The target's recognition surface poses a mixed chemical problem. One helix offers greasy residues (Ile7, Val11, Leu19) interleaved with positive lysines (Lys4, Lys8, Lys15), with a negative Asp20 at its end. Beside it runs a strand, Val51 to Ile55, whose backbone can pair with another strand. A binder must cover the grease, answer the charges and satisfy the backbone at once. The target is a sigma factor-like helix-turn-helix DNA-binding protein from Limosilactobacillus, possibly one domain of it.

Target sequence: MDSKQQIKQAVQVSKLYYLDGATQAEIGKKLNLSRPTISRLLQFAREKNIVKISINDPLSNIEDLQHQLKKVSTKGCHY

The binder is a 74-residue miniprotein. Its first strand lies along the target strand, while its C-terminal helix lies against the target's helical face.

Starting binder, the first incumbent: SDIYITLYFPLPKKSGEIKYLVNILRISPKGEKSWSIAVADESELGPESLGPIEVSKKEFDKLSDEIVDEILNN

Predicted starting complex, target first:
């Protein structure tokens, strides 16, 4: 699989899983991929730094997000 | 209070430079959702940065996929 195609699939799977709350089976049907493939793409995304996930409670805003963008390449979250 | 779920995608351009696609879901206490997109350059001074901008869900899905393609192919 082309690494570019794998990255695209990892992004698509991550959005459906983490934002839309779809199950791996539902994602597989939508993208025409097997559940083992979905699981591997989610693992690939996390382990290869294709996706980083942040859950921010009431202190989150656009300015905080811009600061978080600056921190993603170096370290963990800073408050 | 609102909940924000944020996905950061560090994506390589053809040059090898990294651009960050940021997908943001905000959930209000009533469960209402809004979607936002940002793009930041690899450099901390990124003049080519976009957003964050709030969009409809349909536009979020379409634009997010288009930005991935643009970054990976350029």
């Amino acid at each position: 699989m082309d690494s570019k195609q794998q990255i695209k699939q990892a992004v698509q799977v991550s959005k459906l899983y983490y934002l839309d709350g779809a199950t791996q089976a539902e994602i597989g049907k939508k993208l025409n991929l097997s559940r083992p493939t979905i699981s591997r793409l989610l693992q690939f995304a996390r382990e290869k730094n294709i996706v980083k996930i942040s859950i921010n409670d009431p202190l989150s805003n656009i300015e905080d997000l811009q600061h978080q963008l600056k921190k993603v390449s170096t370290k963990g979250c800073h408050y | 209070s609102d909940i924000y779920i944020t996905l950061y995608f560090p994506l390589p351009k053809k040059s090898g430079e990294i651009k960050y696609l940021v997908n943001i879901l905000r959930i209000s206490p009533k469960g209402e959702k809004s979607w936002s997109i940002a793009v930041a350059d690899e450099s901390e001074l990124g003049p080519e940065s976009l957003g964050p901008i709030e969009v409809s869900k349909k536009e979020f899905d379409k634009l997010s996929d288009e930005i991935v393609d643009e970054i990976l192919n350029n």

All structures and changes in binding given here are a computational model's predictions; none has been observed in an experiment.

Hypothetically, would I3P + D65K make this binder worse at binding the target or better? Binder Ile3, on the first strand, only brushes target Ile55 and Asn56. Binder Asp65, on the helix, forms a salt bridge with target Lys15.

Prediction: Much worse, so the incumbent stays. The model finds no arrangement it trusts, leaving no new contacts to read. A likely factor is that Lys65 would put positive charge beside Lys15, though I3P may contribute too.

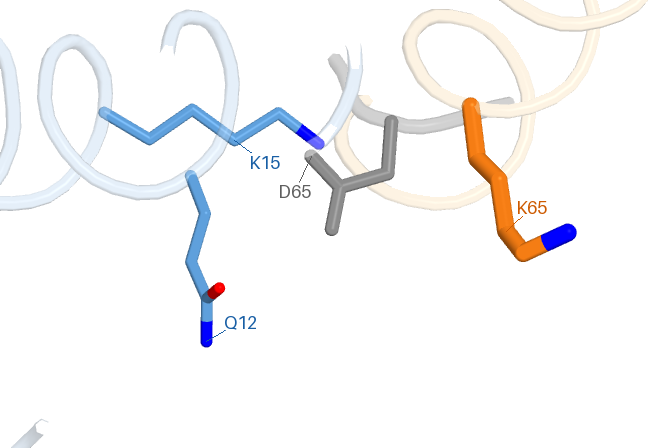
Close-up of D65K, with the old side chain gray, the new one orange, and target residues Gln12 and Lys15 blue. Each close-up shows one of several predicted models, with close polar atoms joined by dashes; the text goes by what most predictions agree on, which may be fewer bonds.

If S1N + V22D were made, would you call the result a stronger or weaker binder? Ser1, at the binder's start, has no steady contact. Val22, on the second strand, sits against target Leu65.

Prediction: Weaker; the incumbent stays. Asn1 brushes target Pro58, but Asp22 touches nothing steadily. The pose shifts, and binder Tyr8 loses target Gln68, Leu69 and Val72. Probably a charged aspartate is a poor partner for greasy Leu65.

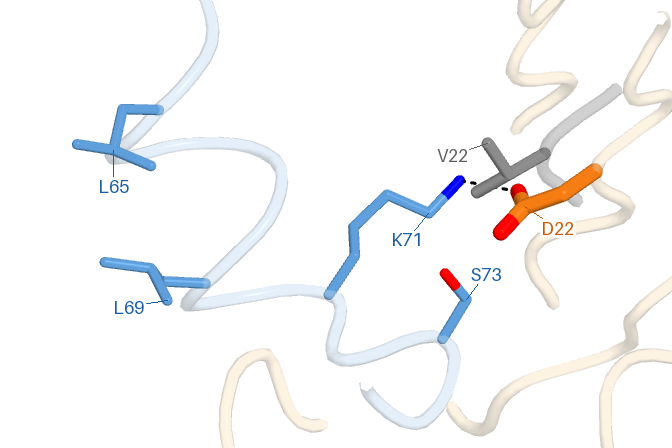
Close-up of V22D, with target residues Leu65, Leu69, Lys71 and Ser73.

Is it true that Y4W + L7I + N73D would leave binding to the target unaffected? Binder Tyr4 pairs through its backbone with target Asn56. Leu7 fills a pocket formed by target Ser14, Lys15, Tyr18, Leu19, Val51 and Ile53. Asn73 grazes Lys4.

Prediction: No, binding would drop sharply, and the incumbent stays. Again no trustworthy arrangement emerges, so the contacts cannot say which replacement does the damage.

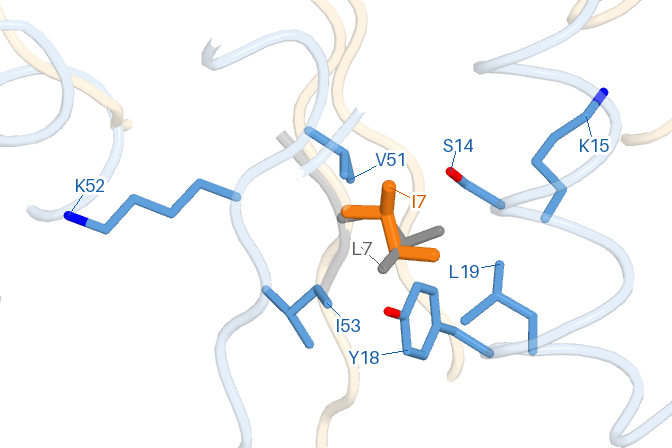
Close-up of L7I, the variant laid onto the earlier design's pose, with target residues Ser14, Lys15, Tyr18, Leu19, Val51, Lys52 and Ile53.

If we make P10S + D41N + K62I, do we lose affinity? Binder Pro10, late in the first strand, rests on target Asn49 and Ile50. Asp41 and Lys62 have no steady target contact.

Prediction: No, we gain it, and this variant becomes the incumbent. Ser10 now pairs backbone to backbone with target Ile50. Proline lacks the backbone N–H that serine has, which may explain the new pairing. Asn41 and Ile62 still touch nothing steadily, but their share in the gain is not isolated.

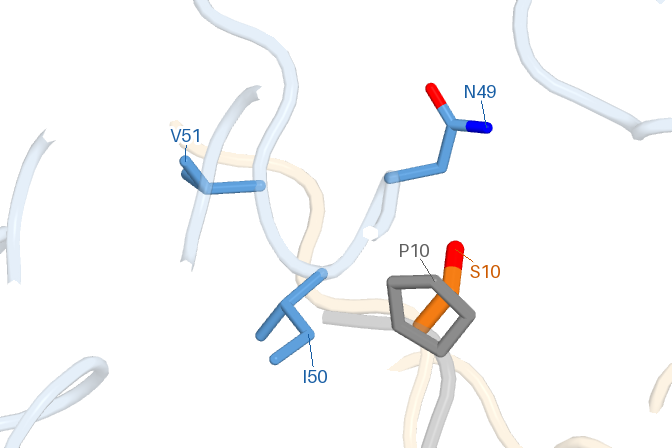
Close-up of P10S, with target residues Asn49, Ile50 and Val51.

How does F60D + D61G look for binding? On the binder's helix, Phe60 covers target Leu19, and Asp61 brushes Lys15.

Prediction: Poor; binding deteriorates greatly, and the incumbent stays. No reliable pose remains to inspect. Replacing an aromatic ring with a charge beside Leu19 is a plausible cause, but the pair is not separated.

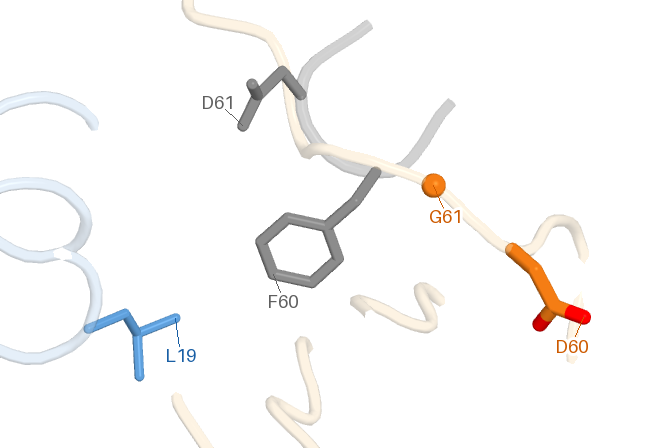
Close-up of F60D and D61G, the variant laid onto the earlier design's pose, with target residue Leu19.

Would L7W + Y8I, hypothetically, make the binder worse or better? Leu7 nestles among target Lys15, Tyr18, Leu19, Val51 and Ile53. Its neighbor Tyr8 pairs by backbone with Lys52 and lays its side chain over Lys52, Leu59, Gln68, Leu69 and Val72.

Prediction: Much worse; the incumbent stays. Trp7 keeps Tyr18, Leu19 and Ile53 but loses Lys15 and Val51. Ile8 keeps only the backbone pairing. The pose shifts, and binder Ile5 leaves Leu19. Tryptophan's bulk may suit the Leu7 pocket badly, while isoleucine lacks tyrosine's reach.

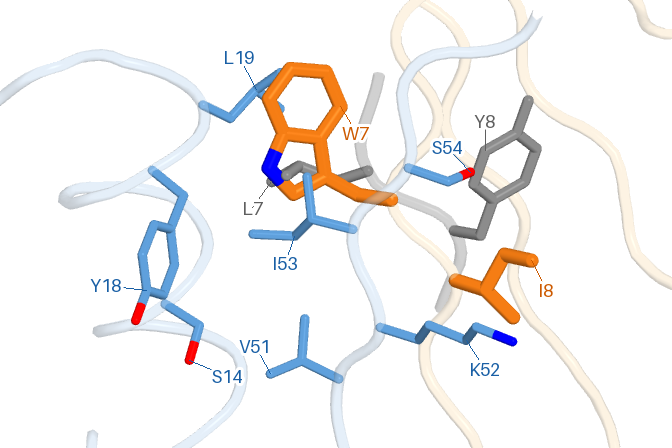
Close-up of L7W and Y8I, with target residues Ser14, Tyr18, Leu19, Val51, Lys52, Ile53 and Ser54.

With L7F + L45W + D65Y, is the result a stronger or weaker binder? Leu7 fills the same pocket, Leu45 in a loop touches target Ile62 and Gln66, and Asp65 holds its salt bridge with Lys15.

Prediction: Far weaker; the incumbent stays. Phe7 loses Lys15 and Val51. Trp45 reaches Leu65, Gln66 and Leu69, while Tyr65 lies on Gln12 and Lys15 without a salt bridge. The added aromatic contacts apparently do not repay what is lost, including the charge pair.

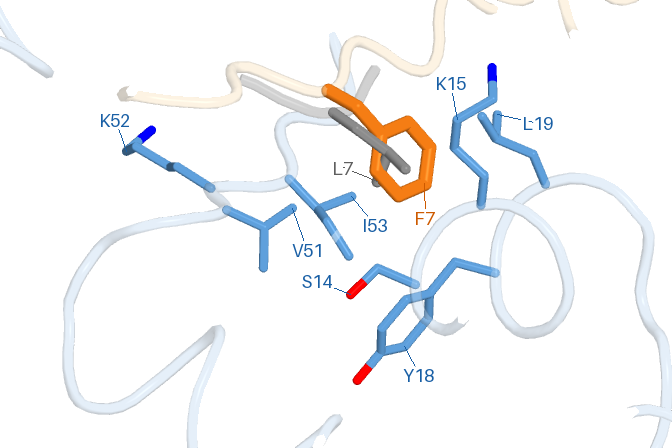
Close-up of L7F, with target residues Ser14, Lys15, Tyr18, Leu19, Val51, Lys52 and Ile53.

Is it true that F9Y + K57M would leave binding unaffected? Binder Phe9 is buried against target Val11, Ser14, Lys15, Ile50 and Val51. Lys57, on the helix, forms a salt bridge with Asp20.

Prediction: No, binding would drop sharply; the incumbent stays. Tyr9 keeps only Val11 and Val51, and Met57 has no steady contact. The pose shifts. Tyrosine's added hydroxyl may sit poorly in a greasy spot, and methionine cannot answer Asp20's charge.

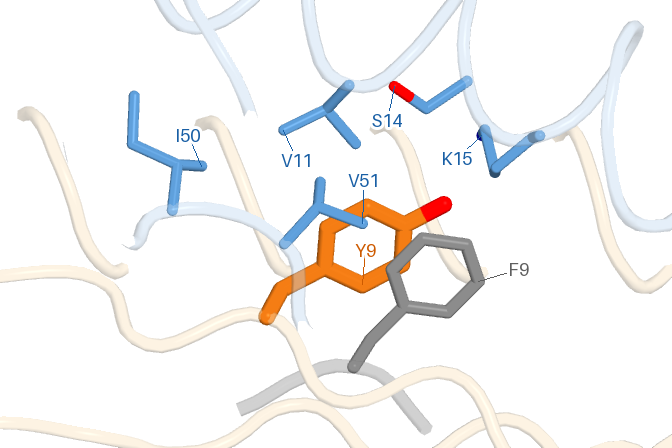
Close-up of F9Y, with target residues Val11, Ser14, Lys15, Ile50 and Val51.

If we make L7D + Y8Q + V22Q, do we lose affinity? The incumbent has Leu7 in its pocket, Tyr8 spread over Lys52, Leu59, Gln68, Leu69 and Val72, and Val22 on Leu65, all on the target.

Prediction: Yes, affinity falls heavily, and the incumbent stays. Asp7 hydrogen-bonds to the backbone of Lys15 but keeps only Leu19 and Ile53 as packing partners. Gln8 retains just its backbone pairing with Lys52, and Gln22 contacts nothing steadily. Polar side chains probably replace lost greasy contact poorly.

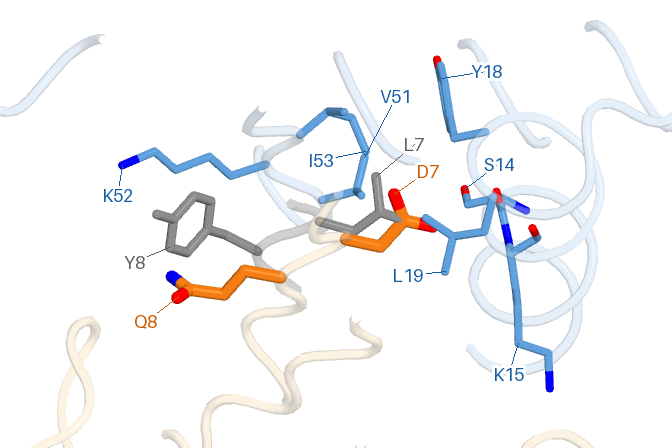
Close-up of L7D and Y8Q, with target residues Ser14, Lys15, Tyr18, Leu19, Val51, Lys52 and Ile53.

How do I5F + Y8R + F9T look for binding? Ile5 sits on target Leu19, Tyr8 covers Lys52 and the greasy patch beyond, and Phe9 fills the site around Val11 and Val51.

Prediction: Poor; binding deteriorates, though not as drastically as in the preceding variant. The incumbent stays. Phe5 turns to Ile55, Arg8 keeps Lys52 alone, and Thr9 keeps only Val11. Threonine is probably too small to replace Phe9's ring.

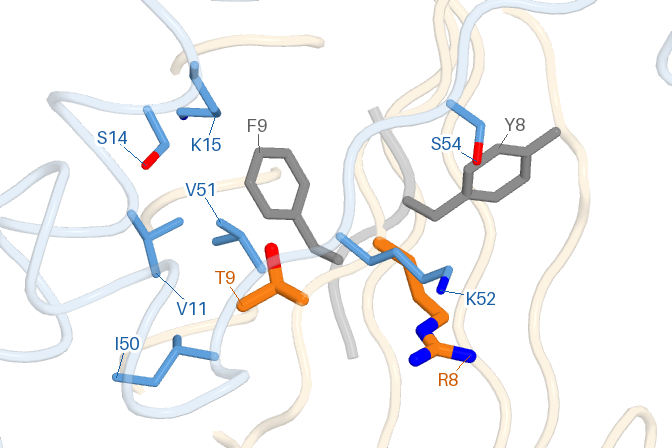
Close-up of Y8R and F9T, with target residues Val11, Ser14, Lys15, Ile50, Val51, Lys52 and Ser54.

Hypothetically, do D65Y + L72A make this binder worse or better? Asp65 pairs with target Lys15. Leu72, near the end of the binder's helix, lies on Lys4 and Ile7.

Prediction: Much worse; the incumbent stays. Tyr65 hydrogen-bonds to Gln12 and rests on it. Ala72 keeps Lys4, also through a backbone hydrogen bond, but loses Ile7. Alanine's small side chain likely leaves Ile7 uncovered, while the Lys15 salt bridge is gone as well.

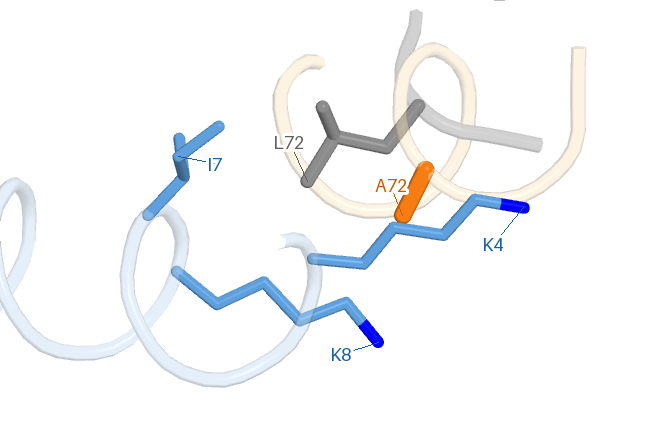
Close-up of L72A, with target residues Lys4, Ile7 and Lys8.

If I24T + G46D were made, would the result be a stronger or weaker binder? Ile24, on the binder's second strand, rests on target Leu59. Gly46, in a loop, touches nothing steadily.

Prediction: Stronger, and this variant becomes the incumbent. Thr24 merely brushes Ser60, and Asp46 grazes Leu59. Nearby, binder Tyr4 gains Ser60 and Asn61, while Tyr8 moves from Lys52 and Gln68 toward Asp57. These shifts accompany the gain, but the contacts do not clearly explain it.

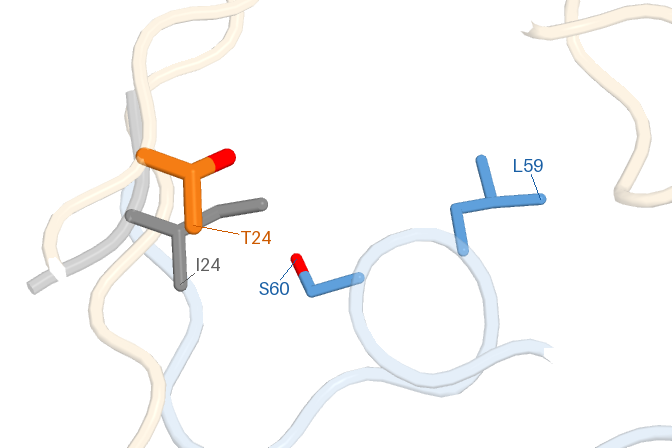
Close-up of I24T, with target residues Leu59 and Ser60.

Is it true that L7I + E48Q would leave binding unaffected? Leu7 still fills its six-residue pocket, and loop residue Glu48 has no steady contact.

Prediction: No, binding would drop, and the incumbent stays. Ile7 keeps Tyr18 and Leu19 but loses Ser14, Lys15, Val51 and Ile53. Gln48 remains without contact. Isoleucine's different branching may fit this pocket less well, even though it is equally greasy.

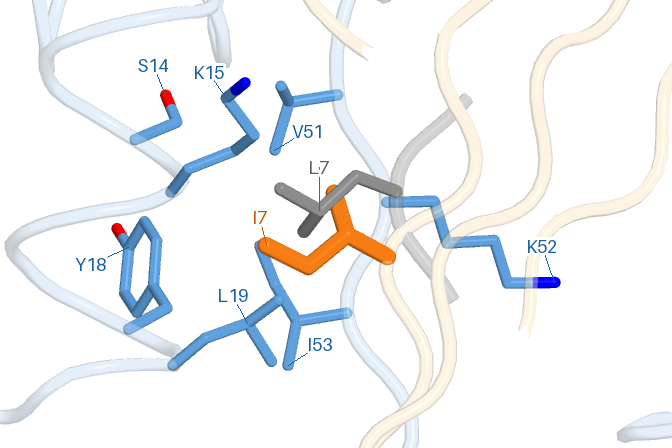
Close-up of L7I, with target residues Ser14, Lys15, Tyr18, Leu19, Val51, Lys52 and Ile53.

If we make T6D + L7F + Y8H, do we lose affinity? Thr6 pairs by backbone with target Ser54 and hydrogen-bonds to Ser60. Leu7 fills its pocket; Tyr8 hydrogen-bonds to Asp57 and covers Leu59.

Prediction: Yes, affinity falls greatly; the incumbent stays. Asp6 and His8 keep only their backbone pairings, and Phe7 loses Ser14, Lys15 and Val51. The likeliest reading is a loss of side-chain contact along the whole strand, with no single culprit.

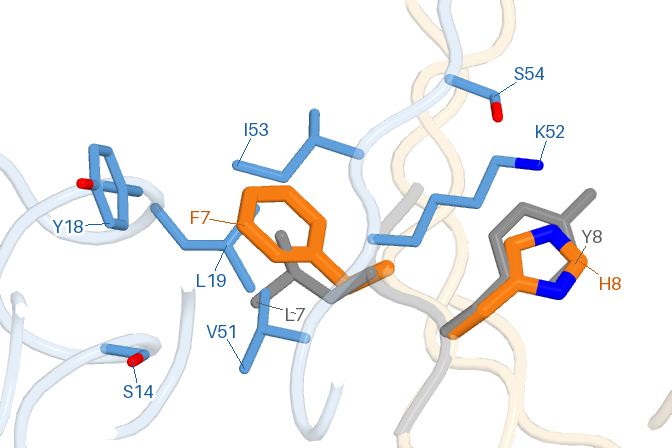
Close-up of L7F and Y8H, with target residues Ser14, Tyr18, Leu19, Val51, Lys52, Ile53 and Ser54.

How does N41D + D46G look for binding? Asn41 touches nothing steadily, and Asp46 only grazes target Leu59.

Prediction: Unremarkable, with binding about unchanged; the incumbent stays. Neither new residue has a steady contact. Tyr4 returns to Pro58 and Tyr8 to Lys52, at no evident cost. These loop positions probably matter little, unless two opposing effects cancel.

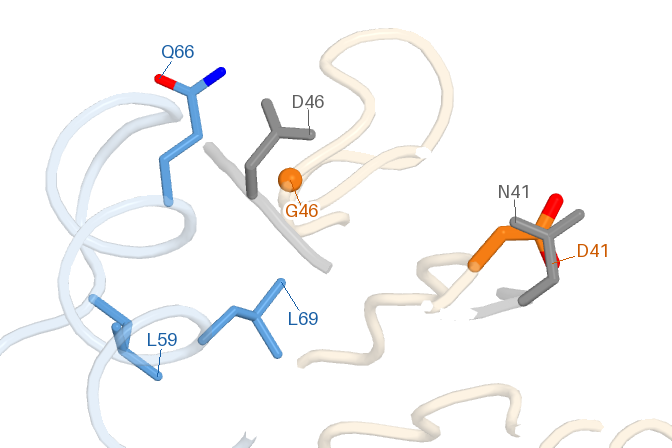
Close-up of D46G and N41D, with target residues Leu59, Gln66 and Leu69.

Would F9W + D65L, hypothetically, make this binder worse or better? Phe9 is buried against Val11, Ser14, Lys15, Ile50 and Val51 of the target, and Asp65 pairs with Lys15.

Prediction: Much worse; the incumbent stays. Trp9 gains Ala10 and loses only Lys15. Leu65 rests on Val11 and Gln12, but an uncharged leucine cannot replace the salt bridge, a plausible part of the loss.

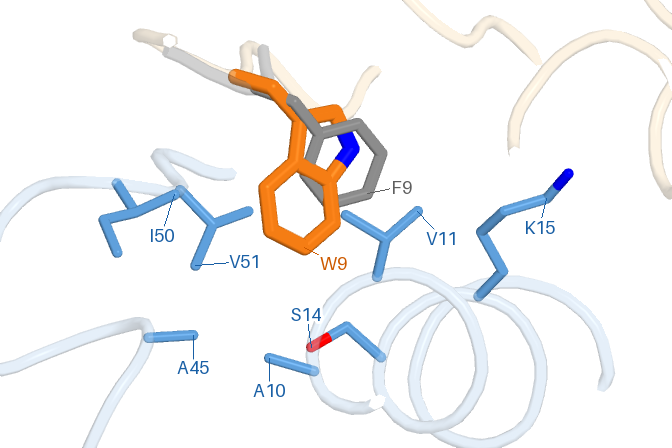
Close-up of F9W, with target residues Ala10, Val11, Ser14, Lys15, Ala45, Ile50 and Val51.

If Y8L + K14M + V68F were made, would you call the result stronger or weaker? Tyr8 bonds to Asp57 and covers Leu59, loop residue Lys14 sits near like-charged target Lys4, and Val68 on the helix touches Lys8 and Val11.

Prediction: Far weaker; the incumbent stays. Leu8 shifts to Leu65 and, lacking a hydroxyl, cannot hydrogen-bond to Asp57. Met14 removes the like-charge contact, and Phe68 trades Lys8 for Ile7. Which change costs most is unresolved.

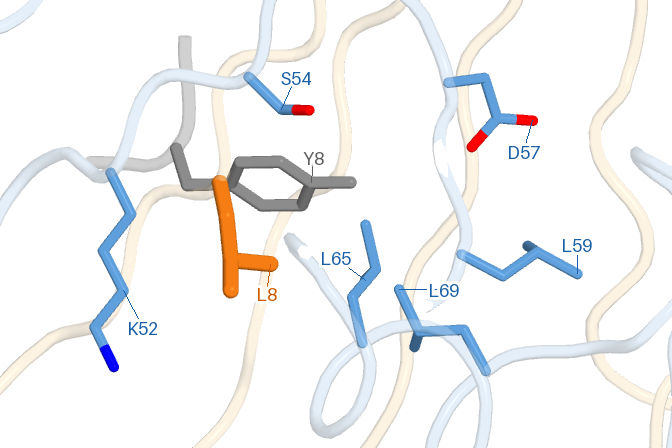
Close-up of Y8L, with target residues Lys52, Ser54, Asp57, Leu59, Leu65 and Leu69.

The overall best is therefore the incumbent carrying P10S + D41N + K62I and I24T + G46D, predicted to bind far more strongly than the starting binder.

Final binder: SDIYITLYFSLPKKSGEIKYLVNTLRISPKGEKSWSIAVANESELDPESLGPIEVSKKEFDILSDEIVDEILNN

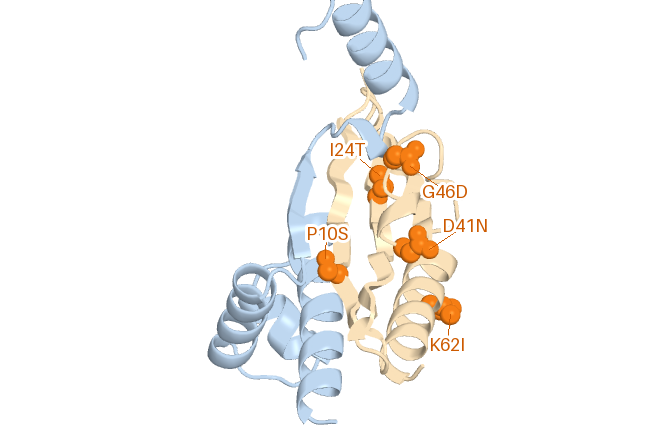
The whole final complex, target pale blue and binder pale orange, with the side chains that differ from the start as orange spheres.

What does this target want from a binder? The predictions favor a first strand that pairs with the target's backbone and carries leucine at 7, tyrosine at 8 and phenylalanine at 9. Every variant that alters one of these falls, though always alongside other replacements. Serine at 10, which allows backbone pairing with Ile50, appears in the first gain. On the helix, the predictions favor a negative residue at 65 facing Lys15. Lysine, tyrosine and leucine there all accompany large losses. They also favor keeping Lys57 opposite Asp20, and greasy Phe60 and Leu72 over Leu19 and Ile7, each on the evidence of one combined variant. Charge or polarity against greasy target residues is best avoided, as are aromatic swaps at 7. Threonine at 24 looks acceptable, and loop positions 41 and 46 look tolerant.